Researcher: The target is the head-tail joining protein from Nitrospirillum: MPDVFDVALDALYADPNMACDGVYTPDGGAPVAVRVVWAQPDRDFSSSNGGGVTARATIARIRTSELPAAARGAALVVDGVPYQVDKPTQPGKRRREWHLELSPL

The starting design is a helical minibinder: DEKLEEFIALFKELKSSPKSFSTKEIKRFLSNFGDEEVEDLLLEKYENIKKNGGSTKDFFEFLKQFLEEVIKLYSN

Predicted starting complex, target first:
């Protein structure tokens, strides 16, 4: 049963300044409409490898309620930009979100 | 509903505070929710507000309105 924190989570994903529309397509499967929250880029990536590097992890957050399963090799299109899922994880005790590491297609 | 009562108590604490918090105080306040995903998303909202030229005060005004709306949604 949803609790007040589930309602809070859903309200944050409904905020157009927090989330945007996306389409997740599993390898060989049917596309699924999802809401995507972009994780903040890693500001200190260049300090671990030297200055001036622009490479940053691209991480999409998607609710498990919209996406019960996620796997490497799936496609995610956000605002018309295609990505490939490199690494799905489910952080947190309640596992209500996927964190998807992405690379550009 | 024990989680709802905790949520309302946090909302009341926030409303009774006339001052904005530092970033450290925001993280401590949000950690009292006991819900990692909501806490992390609210911190993302705070960073988005700052990125768009907003202040900690702007975040607390958002947070007050947000908590009130969530209580209304859950209670209906």
């Amino acid at each position: 049963m949803p609790d007040v924190f589930d309602v809070a989570l859903d309200a944050l994903y409904a905020d157009p300044n927090m989330a945007c529309d996306g389409v997740y397509t599993p390898d060989g499967g049917a596309p699924v409409a999802v809401r995507v929250v972009w994780a903040q880029p890693d500001r200190d990536f260049s300090s671990s490898n030297g200055g001036g590097v622009t490479a940053r992890a691209t991480i999409a957050r998607i609710r498990t309620s919209e996406l019960p399963a996620a796997a490497r090799g799936a496609a995610l299109v956000v605002d018309g930009v295609p990505y490939q899922v490199d690494k799905p994880t489910q952080p947190g005790k309640r596992r209500r979100e996927w964190h998807l590491e992405l690379s550009p297609l | 509903d024990e989680k709802l009562e905790e949520f309302i108590a946090l909302f009341k604490e926030l409303k009774s505070s006339p001052k904005s918090f530092s970033t450290k105080e925001i993280k401590r306040f949000l950690s009292n929710f006991g819900d990692e995903e909501v806490e992390d998303l609210l911190l993302e909202k705070y960073e988005n507000i700052k990125k768009n030229g907003g202040s900690t005060k702007d975040f607390f005004e958002f947070l007050k309105q947000f908590l009130e709306e969530v209580i209304k949604l859950y209670s209906n």

How does it sit?

Modeller: The binder's Phe7, Val38, Leu41, Leu42, Phe66 and Tyr74 cover a largely hydrophobic face of the target's first helix, including Val4, Phe5, Ala8, Leu9 and Leu12. Beside it, the binder's Asp35 and Glu37 pair with arginines in the target loop running from Gly92 to Arg96. All structures and binding effects here are computed, not measured in an experiment.

Researcher: Binder Asp40 grazes target Arg61, and binder Leu73 rests on target Val7. Does changing aspartate 40 to asparagine and leucine 73 to methionine make the binder stick better?

Modeller: No, predicted binding stays roughly where it was, so neither substitution is kept. Asn40 hydrogen-bonds to Arg61 and Met73 still rests on Val7, so each seems an adequate stand-in.

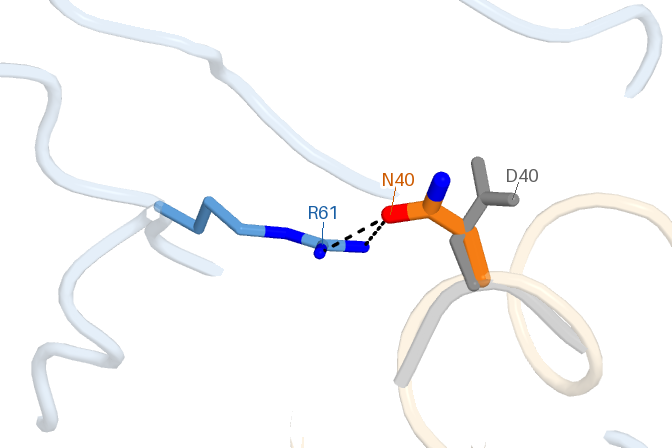
Aspartate 40 to asparagine beside target Arg61, with the old side chain gray, the new one orange and target residues blue. Here and below, any dashes link polar atoms that lie close in one sampled model; the text goes by what most predictions agree on, which may be fewer bonds.

Researcher: Binder Tyr74, in the fourth helix, lies against target Asp3, Val4 and Val7. With tyrosine 74 to phenylalanine, is binding less or more avid?

Modeller: Less avid, by prediction, so tyrosine stays. Phenylalanine touches the same residues, and the contacts don't explain the loss. The hydroxyl may suit this partly polar edge.

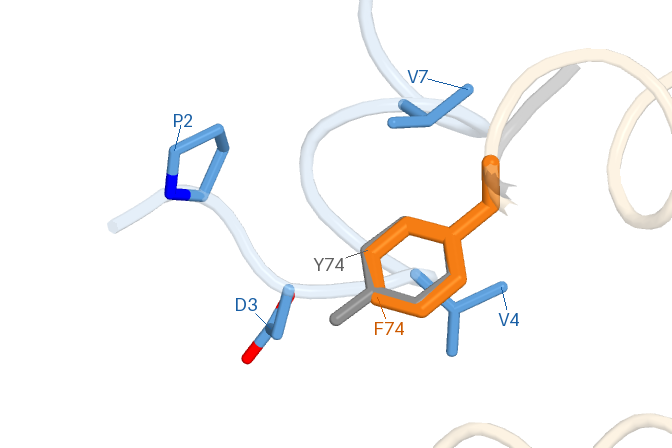
Tyrosine 74 to phenylalanine, with target Pro2, Asp3, Val4 and Val7.

Researcher: Binder Glu47, in the third helix, has no steady target contact. Is the glutamate 47 to arginine variant worse?

Modeller: No, it is predicted to be equivalent, and is not adopted. Arginine only brushes target Gln40, probably too lightly for the charge reversal to matter.

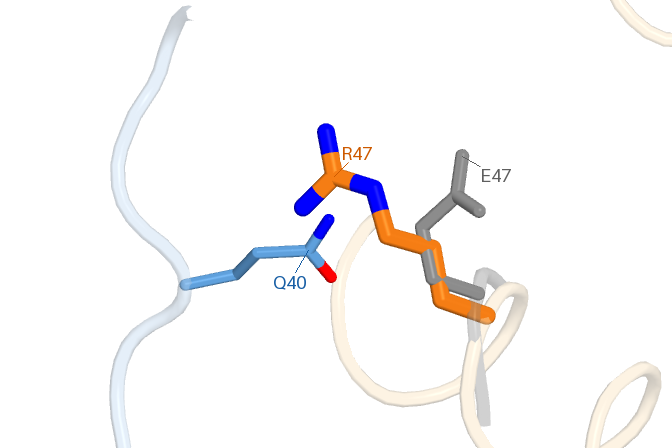
Glutamate 47 to arginine, with target Gln40.

Researcher: Binder Phe66 covers target Ala8 and Leu12. Would phenylalanine 66 to leucine give a stronger or weaker binder?

Modeller: Much weaker in the model, so phenylalanine stays. Leucine reaches Ala8 but not Leu12. The binder's Lys45 and Phe62 now touch Leu12, but its Asp35 and Glu37 lose salt bridges to target Arg94 and Arg96, respectively. The large ring probably fills space that sets how the binder sits.

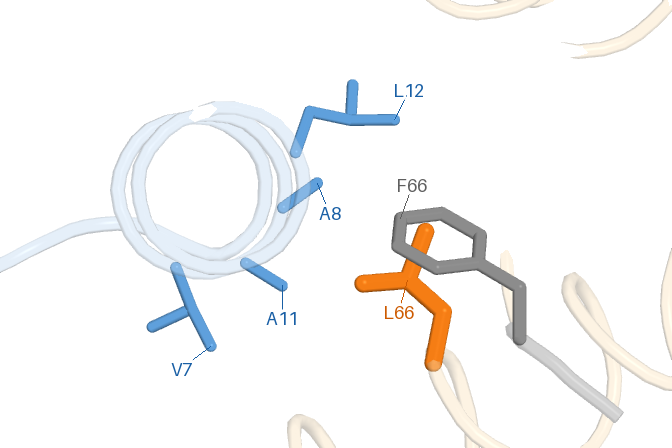
Phenylalanine 66 to leucine, with target Val7, Ala8, Ala11 and Leu12.

Researcher: Binder Glu36, at the start of the third helix, just reaches target Gly92 and Lys93. Does glutamate 36 to asparagine improve binding?

Modeller: No, it makes predicted binding worse and is dropped. Asparagine finds no steady partner, and binder Asp35 loses its salt bridge to target Arg94. A negative charge probably helps beside this basic loop, even with little direct contact.

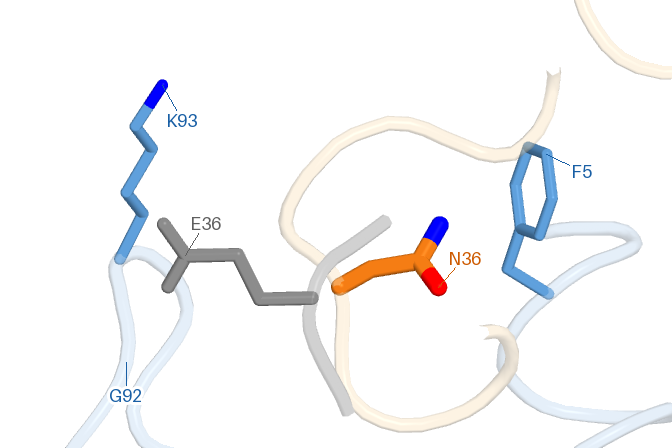
Glutamate 36 to asparagine, with target Phe5, Gly92 and Lys93.

Researcher: Binder Glu6, in the first helix, makes no lasting contact with the target. Does the glutamate 6 to arginine variant bind less or more avidly?

Modeller: More avidly, according to the prediction, and it becomes the best design so far. Arg6 only grazes target Phe5, while the binder's Glu36 settles against target Gly92 and its Phe62 against target Leu12. The effect may be indirect, or positive charge may suit the acidic start of the target chain.

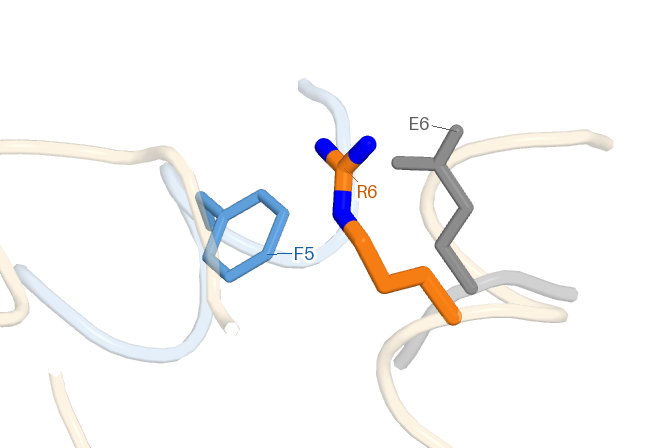
Glutamate 6 to arginine, with target Phe5.

Researcher: With Arg6 in place, binder Tyr74 still meets target Asp3, Val4 and Val7. Is tyrosine 74 to phenylalanine worse than the best design so far?

Modeller: Yes, it is again predicted to be worse, and tyrosine remains. The ring keeps its partners, though the new contacts with target Gly92 and Leu12 disappear. The repeat suggests the hydroxyl matters, without showing why.

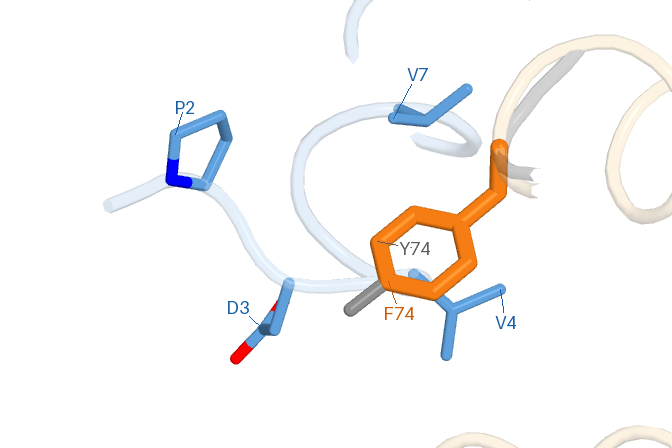
Tyrosine 74 to phenylalanine in the Arg6 design, with target Pro2, Asp3, Val4 and Val7.

Researcher: Binder Lys50 forms a salt bridge with target Asp44, and binder Lys51 skims target Gln40. Would lysine 50 to tyrosine with lysine 51 to leucine be stronger or weaker?

Modeller: Weaker, as modelled, so both lysines stay. Neither replacement holds a target contact. Losing the salt bridge is a plausible cause, though the substitutions can't be judged separately.

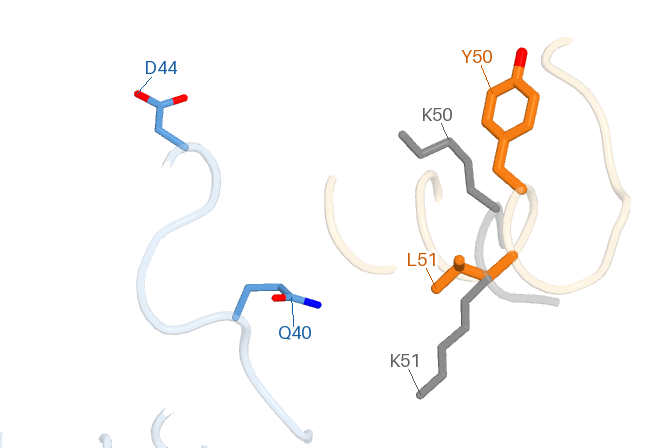
Lysine 50 to tyrosine and lysine 51 to leucine, with target Gln40 and Asp44.

Researcher: In the best design so far, binder Asp40 makes salt bridges with target Arg43 and Arg61. Does aspartate 40 to serine make it stick better?

Modeller: No, computed binding hardly moves, and aspartate is retained. Serine hydrogen-bonds to Arg61, as asparagine did. A neutral polar group seems sufficient, perhaps because exposed salt bridges gain little over contact with water.

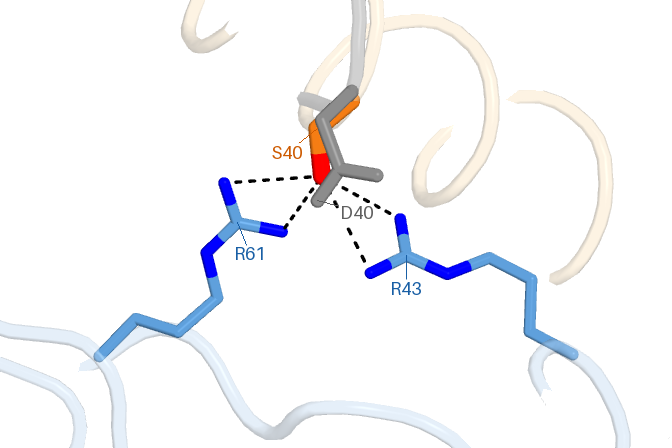
Aspartate 40 to serine, with target Arg43 and Arg61.

Researcher: Binder Leu41 nestles among target Leu9, Leu12, Tyr13, Met18, Val37 and Arg61. Is leucine 41 to arginine less or more avid?

Modeller: Far less avid in the prediction, so it is discarded. Arginine gains a salt bridge with target Glu97, but leaves Leu12, Tyr13, Met18 and Val37 and brings its charge close to Arg61. The ion pair apparently cannot repay the lost hydrophobic packing and the repulsion.

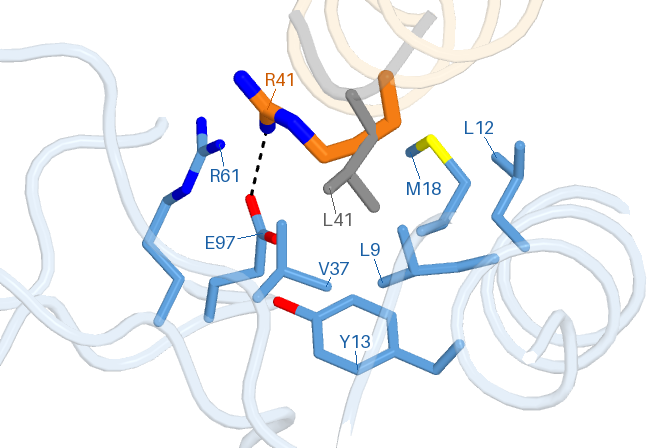
Leucine 41 to arginine, with target Leu9, Leu12, Tyr13, Met18, Val37, Arg61 and Glu97.

Researcher: Its neighbour, binder Leu42, leans on target Leu12. Is the leucine 42 to glutamine variant worse?

Modeller: Yes, it is predicted to be far worse, and leucine stays. The variant cannot be placed reliably on the target, so its contacts are unknown. Burying a polar amide against Leu12 is probably costly, and the binder's own helix packing might suffer too.

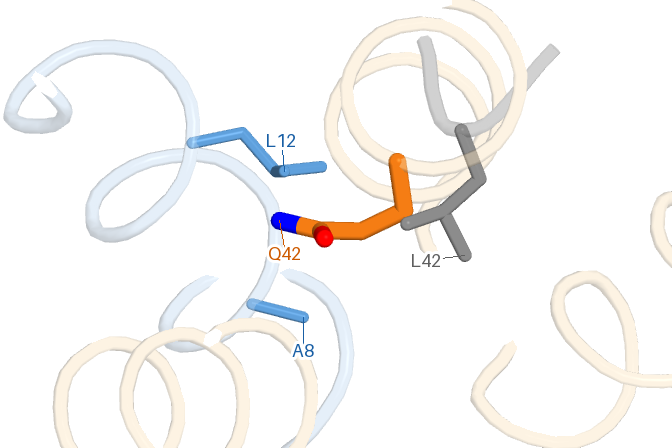
Leucine 42 to glutamine, overlaid on the earlier design's pose, with target Ala8 and Leu12.

Researcher: Binder Leu4 and Arg6 lightly touch target Val4 and Phe5, respectively. Would you call leucine 4 to tryptophan plus arginine 6 to isoleucine stronger or weaker?

Modeller: Weaker by prediction, and neither is carried forward. Trp4 packs against Val4, but Ile6 has no steady contact, and binder Phe7 loses target Ala8. The bulky ring may shift the first helix, or the arginine may be missed.

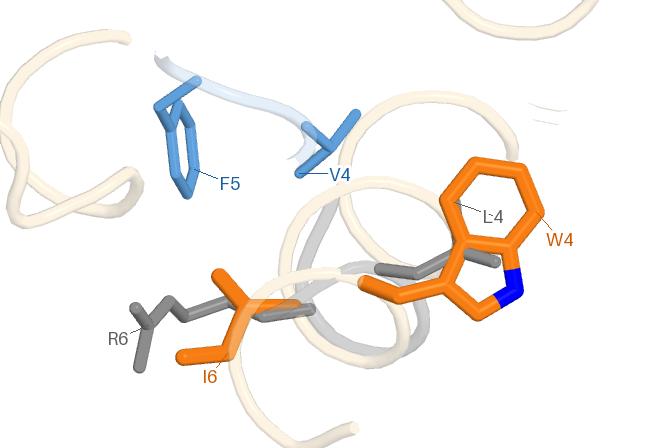
Leucine 4 to tryptophan and arginine 6 to isoleucine, with target Val4 and Phe5.

Researcher: Starting again from binder Leu4 near target Val4 and binder Lys50 paired with target Asp44, do leucine 4 to methionine and lysine 50 to glutamine help?

Modeller: No, predicted binding is worse, so both are left behind. Met4 meets Val4, and binder Phe7 again loses target Ala8. Gln50 gives up the salt bridge, although binder Glu47 gains one with target Arg43. Either substitution could be responsible, but closer contact with Val4 evidently doesn't guarantee a gain.

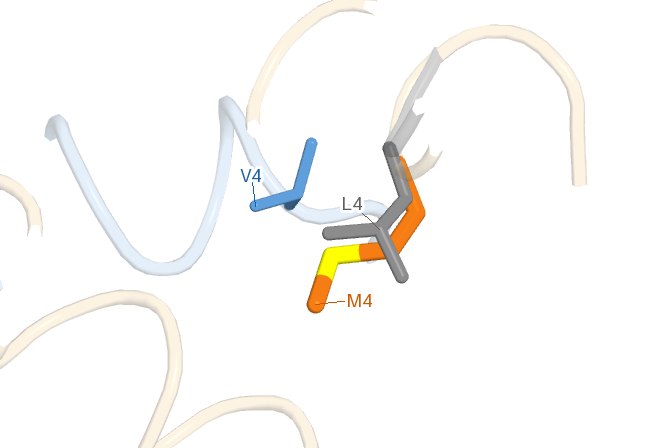
Leucine 4 to methionine, with target Val4.

Researcher: Binder Glu47 now touches target Gln40 and Arg43 and hydrogen-bonds to the backbone of target Asp44, close to that residue's like charge. Binder Asp40 bridges target Arg43 and Arg61. Are aspartate 40 to serine and glutamate 47 to arginine together less or more avid?

Modeller: About equally avid in the model, so the best design so far stands. Ser40 hydrogen-bonds to Arg61, and Arg47 merely brushes Gln40. As when changed singly, both positions seem tolerant.

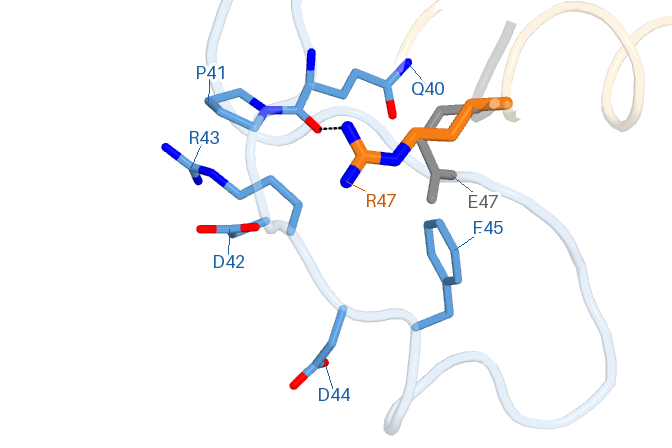
Glutamate 47 to arginine, with the target stretch from Gln40 to Phe45.

Researcher: Binder Phe7 contacts target Val4, Phe5 and Ala8, while binder Glu36 rests on target Gly92. Is the variant with phenylalanine 7 to leucine and glutamate 36 to aspartate worse?

Modeller: No, it is predicted to be better, and becomes the best design so far. Leu7 keeps Val4 and Phe5 but gives up Ala8. Asp36 lies against target Lys93 and hydrogen-bonds to its backbone, and binder Lys51 settles on target Gln40. Unlike asparagine, aspartate keeps the charge, and its short side chain may fit the loop well. Leucine could contribute too, so the credit belongs to the pair.

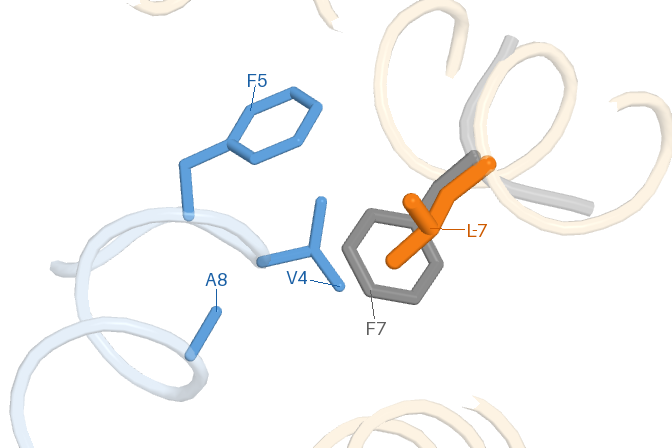
Phenylalanine 7 to leucine, with target Val4, Phe5 and Ala8.

Researcher: Binder Lys3 touches target Phe5 and pairs with target Asp3, though near the like-charged Arg94. Binder Glu44 bridges target Arg43 and Arg61, touches Met18 and Ala39, and hydrogen-bonds to Gln40's backbone. Would lysine 3 to aspartate with glutamate 44 to glutamine be stronger or weaker?

Modeller: Weaker, as computed, so neither is kept. The new aspartate retains only Phe5. Gln44 touches target Gln40 and hydrogen-bonds to the backbone of target Trp38. Both positions lose their salt bridges, which probably explains the decline, though their shares are unknown.

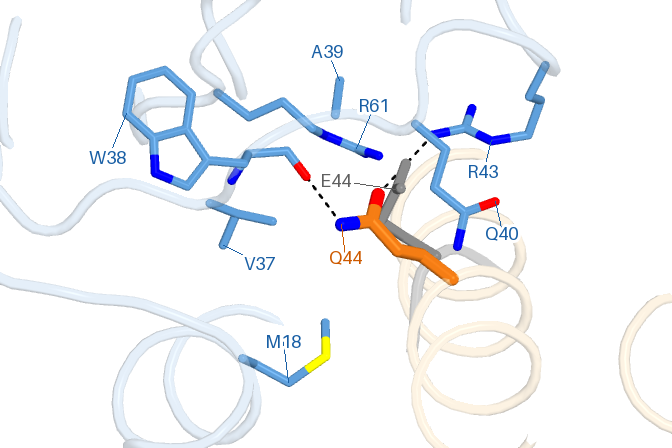
Glutamate 44 to glutamine, with target Met18, Trp38, Gln40, Arg43 and Arg61.

Researcher: Binder Lys45 pairs with target Asp15 and lies on target Met18. Does lysine 45 to arginine make the binder stick better?

Modeller: No, predicted binding is about the same, and lysine remains. Arginine keeps Met18 but loses the salt bridge, suggesting that this ion pair contributes little.

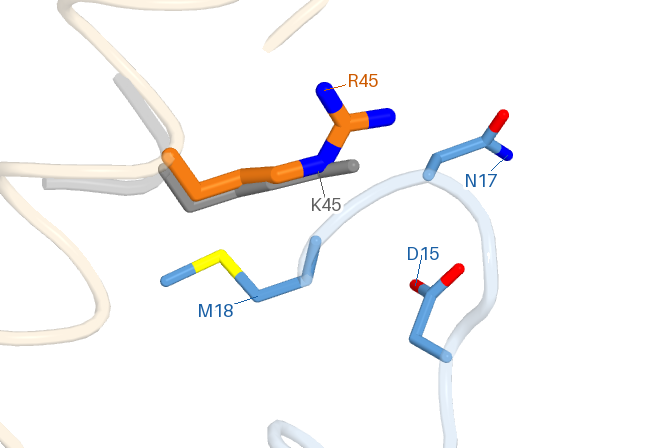
Lysine 45 to arginine, with target Asp15, Asn17 and Met18.

Researcher: Binder Leu41 sits among target Leu9, Leu12, Tyr13, Val37, Arg61 and Glu97, with binder Glu44 bridging target Arg43 and Arg61. Are leucine 41 to tryptophan and glutamate 44 to tyrosine less or more avid?

Modeller: Far less avid, by prediction, and both are rejected. Trp41 keeps the hydrophobic partners and adds target Met18, but leaves Arg61 and Glu97. Tyr44 lies on target Met18, Val37 and Gln40 and hydrogen-bonds to Trp38's backbone, with no salt bridges. Binder Val38 also loses target Leu9. Crowding, lost charge or both may be responsible.

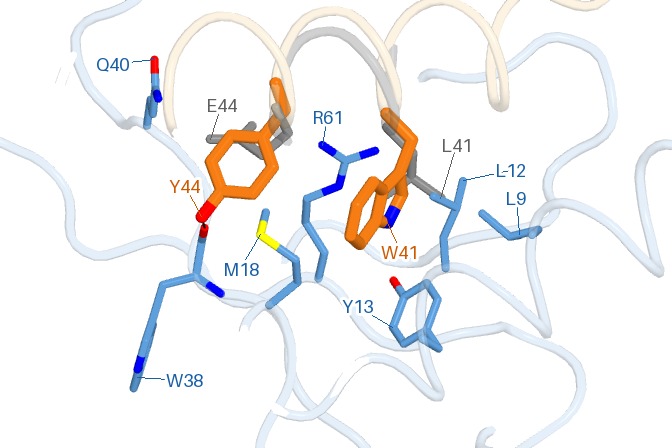
Leucine 41 to tryptophan and glutamate 44 to tyrosine, with target Leu9, Leu12, Tyr13, Met18, Trp38, Gln40 and Arg61.

Researcher: Which design comes out best overall?

Modeller: The one carrying glutamate 6 to arginine, phenylalanine 7 to leucine and glutamate 36 to aspartate. It is predicted to bind far better than the start, with a confidently modelled interface. Its sequence is: DEKLERLIALFKELKSSPKSFSTKEIKRFLSNFGDDEVEDLLLEKYENIKKNGGSTKDFFEFLKQFLEEVIKLYSN

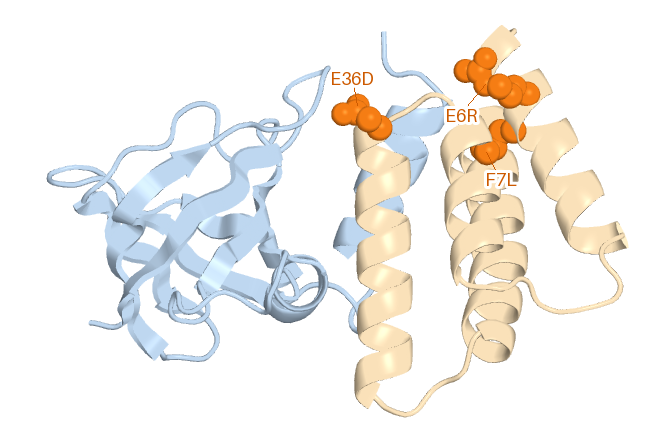
The final complex, with the target pale blue, the binder pale orange and the side chains that differ from the start as orange spheres.

Researcher: What does this target want from a binder?

Modeller: The predictions favor a close hydrophobic fit over its first helix, especially around Leu12, supplied by the binder's Leu41, Leu42 and Phe66. They disfavor arginine at 41, glutamine at 42 and the smaller leucine at 66, and introducing large rings at 41 and 44 together is also costly. At the edge, they prefer tyrosine to phenylalanine at 74 and arginine to glutamate at 6.

They also favor acidic side chains facing the target's basic loop, at binder positions 35 to 37, with Asp36 and Leu7 supported as a pair. The binder's Lys3, Glu44 and Lys50 look worth keeping for their salt bridges, although each changes only alongside another residue. Positions 40, 45 and 47 tolerate the polar alternatives tried, with no predicted gain.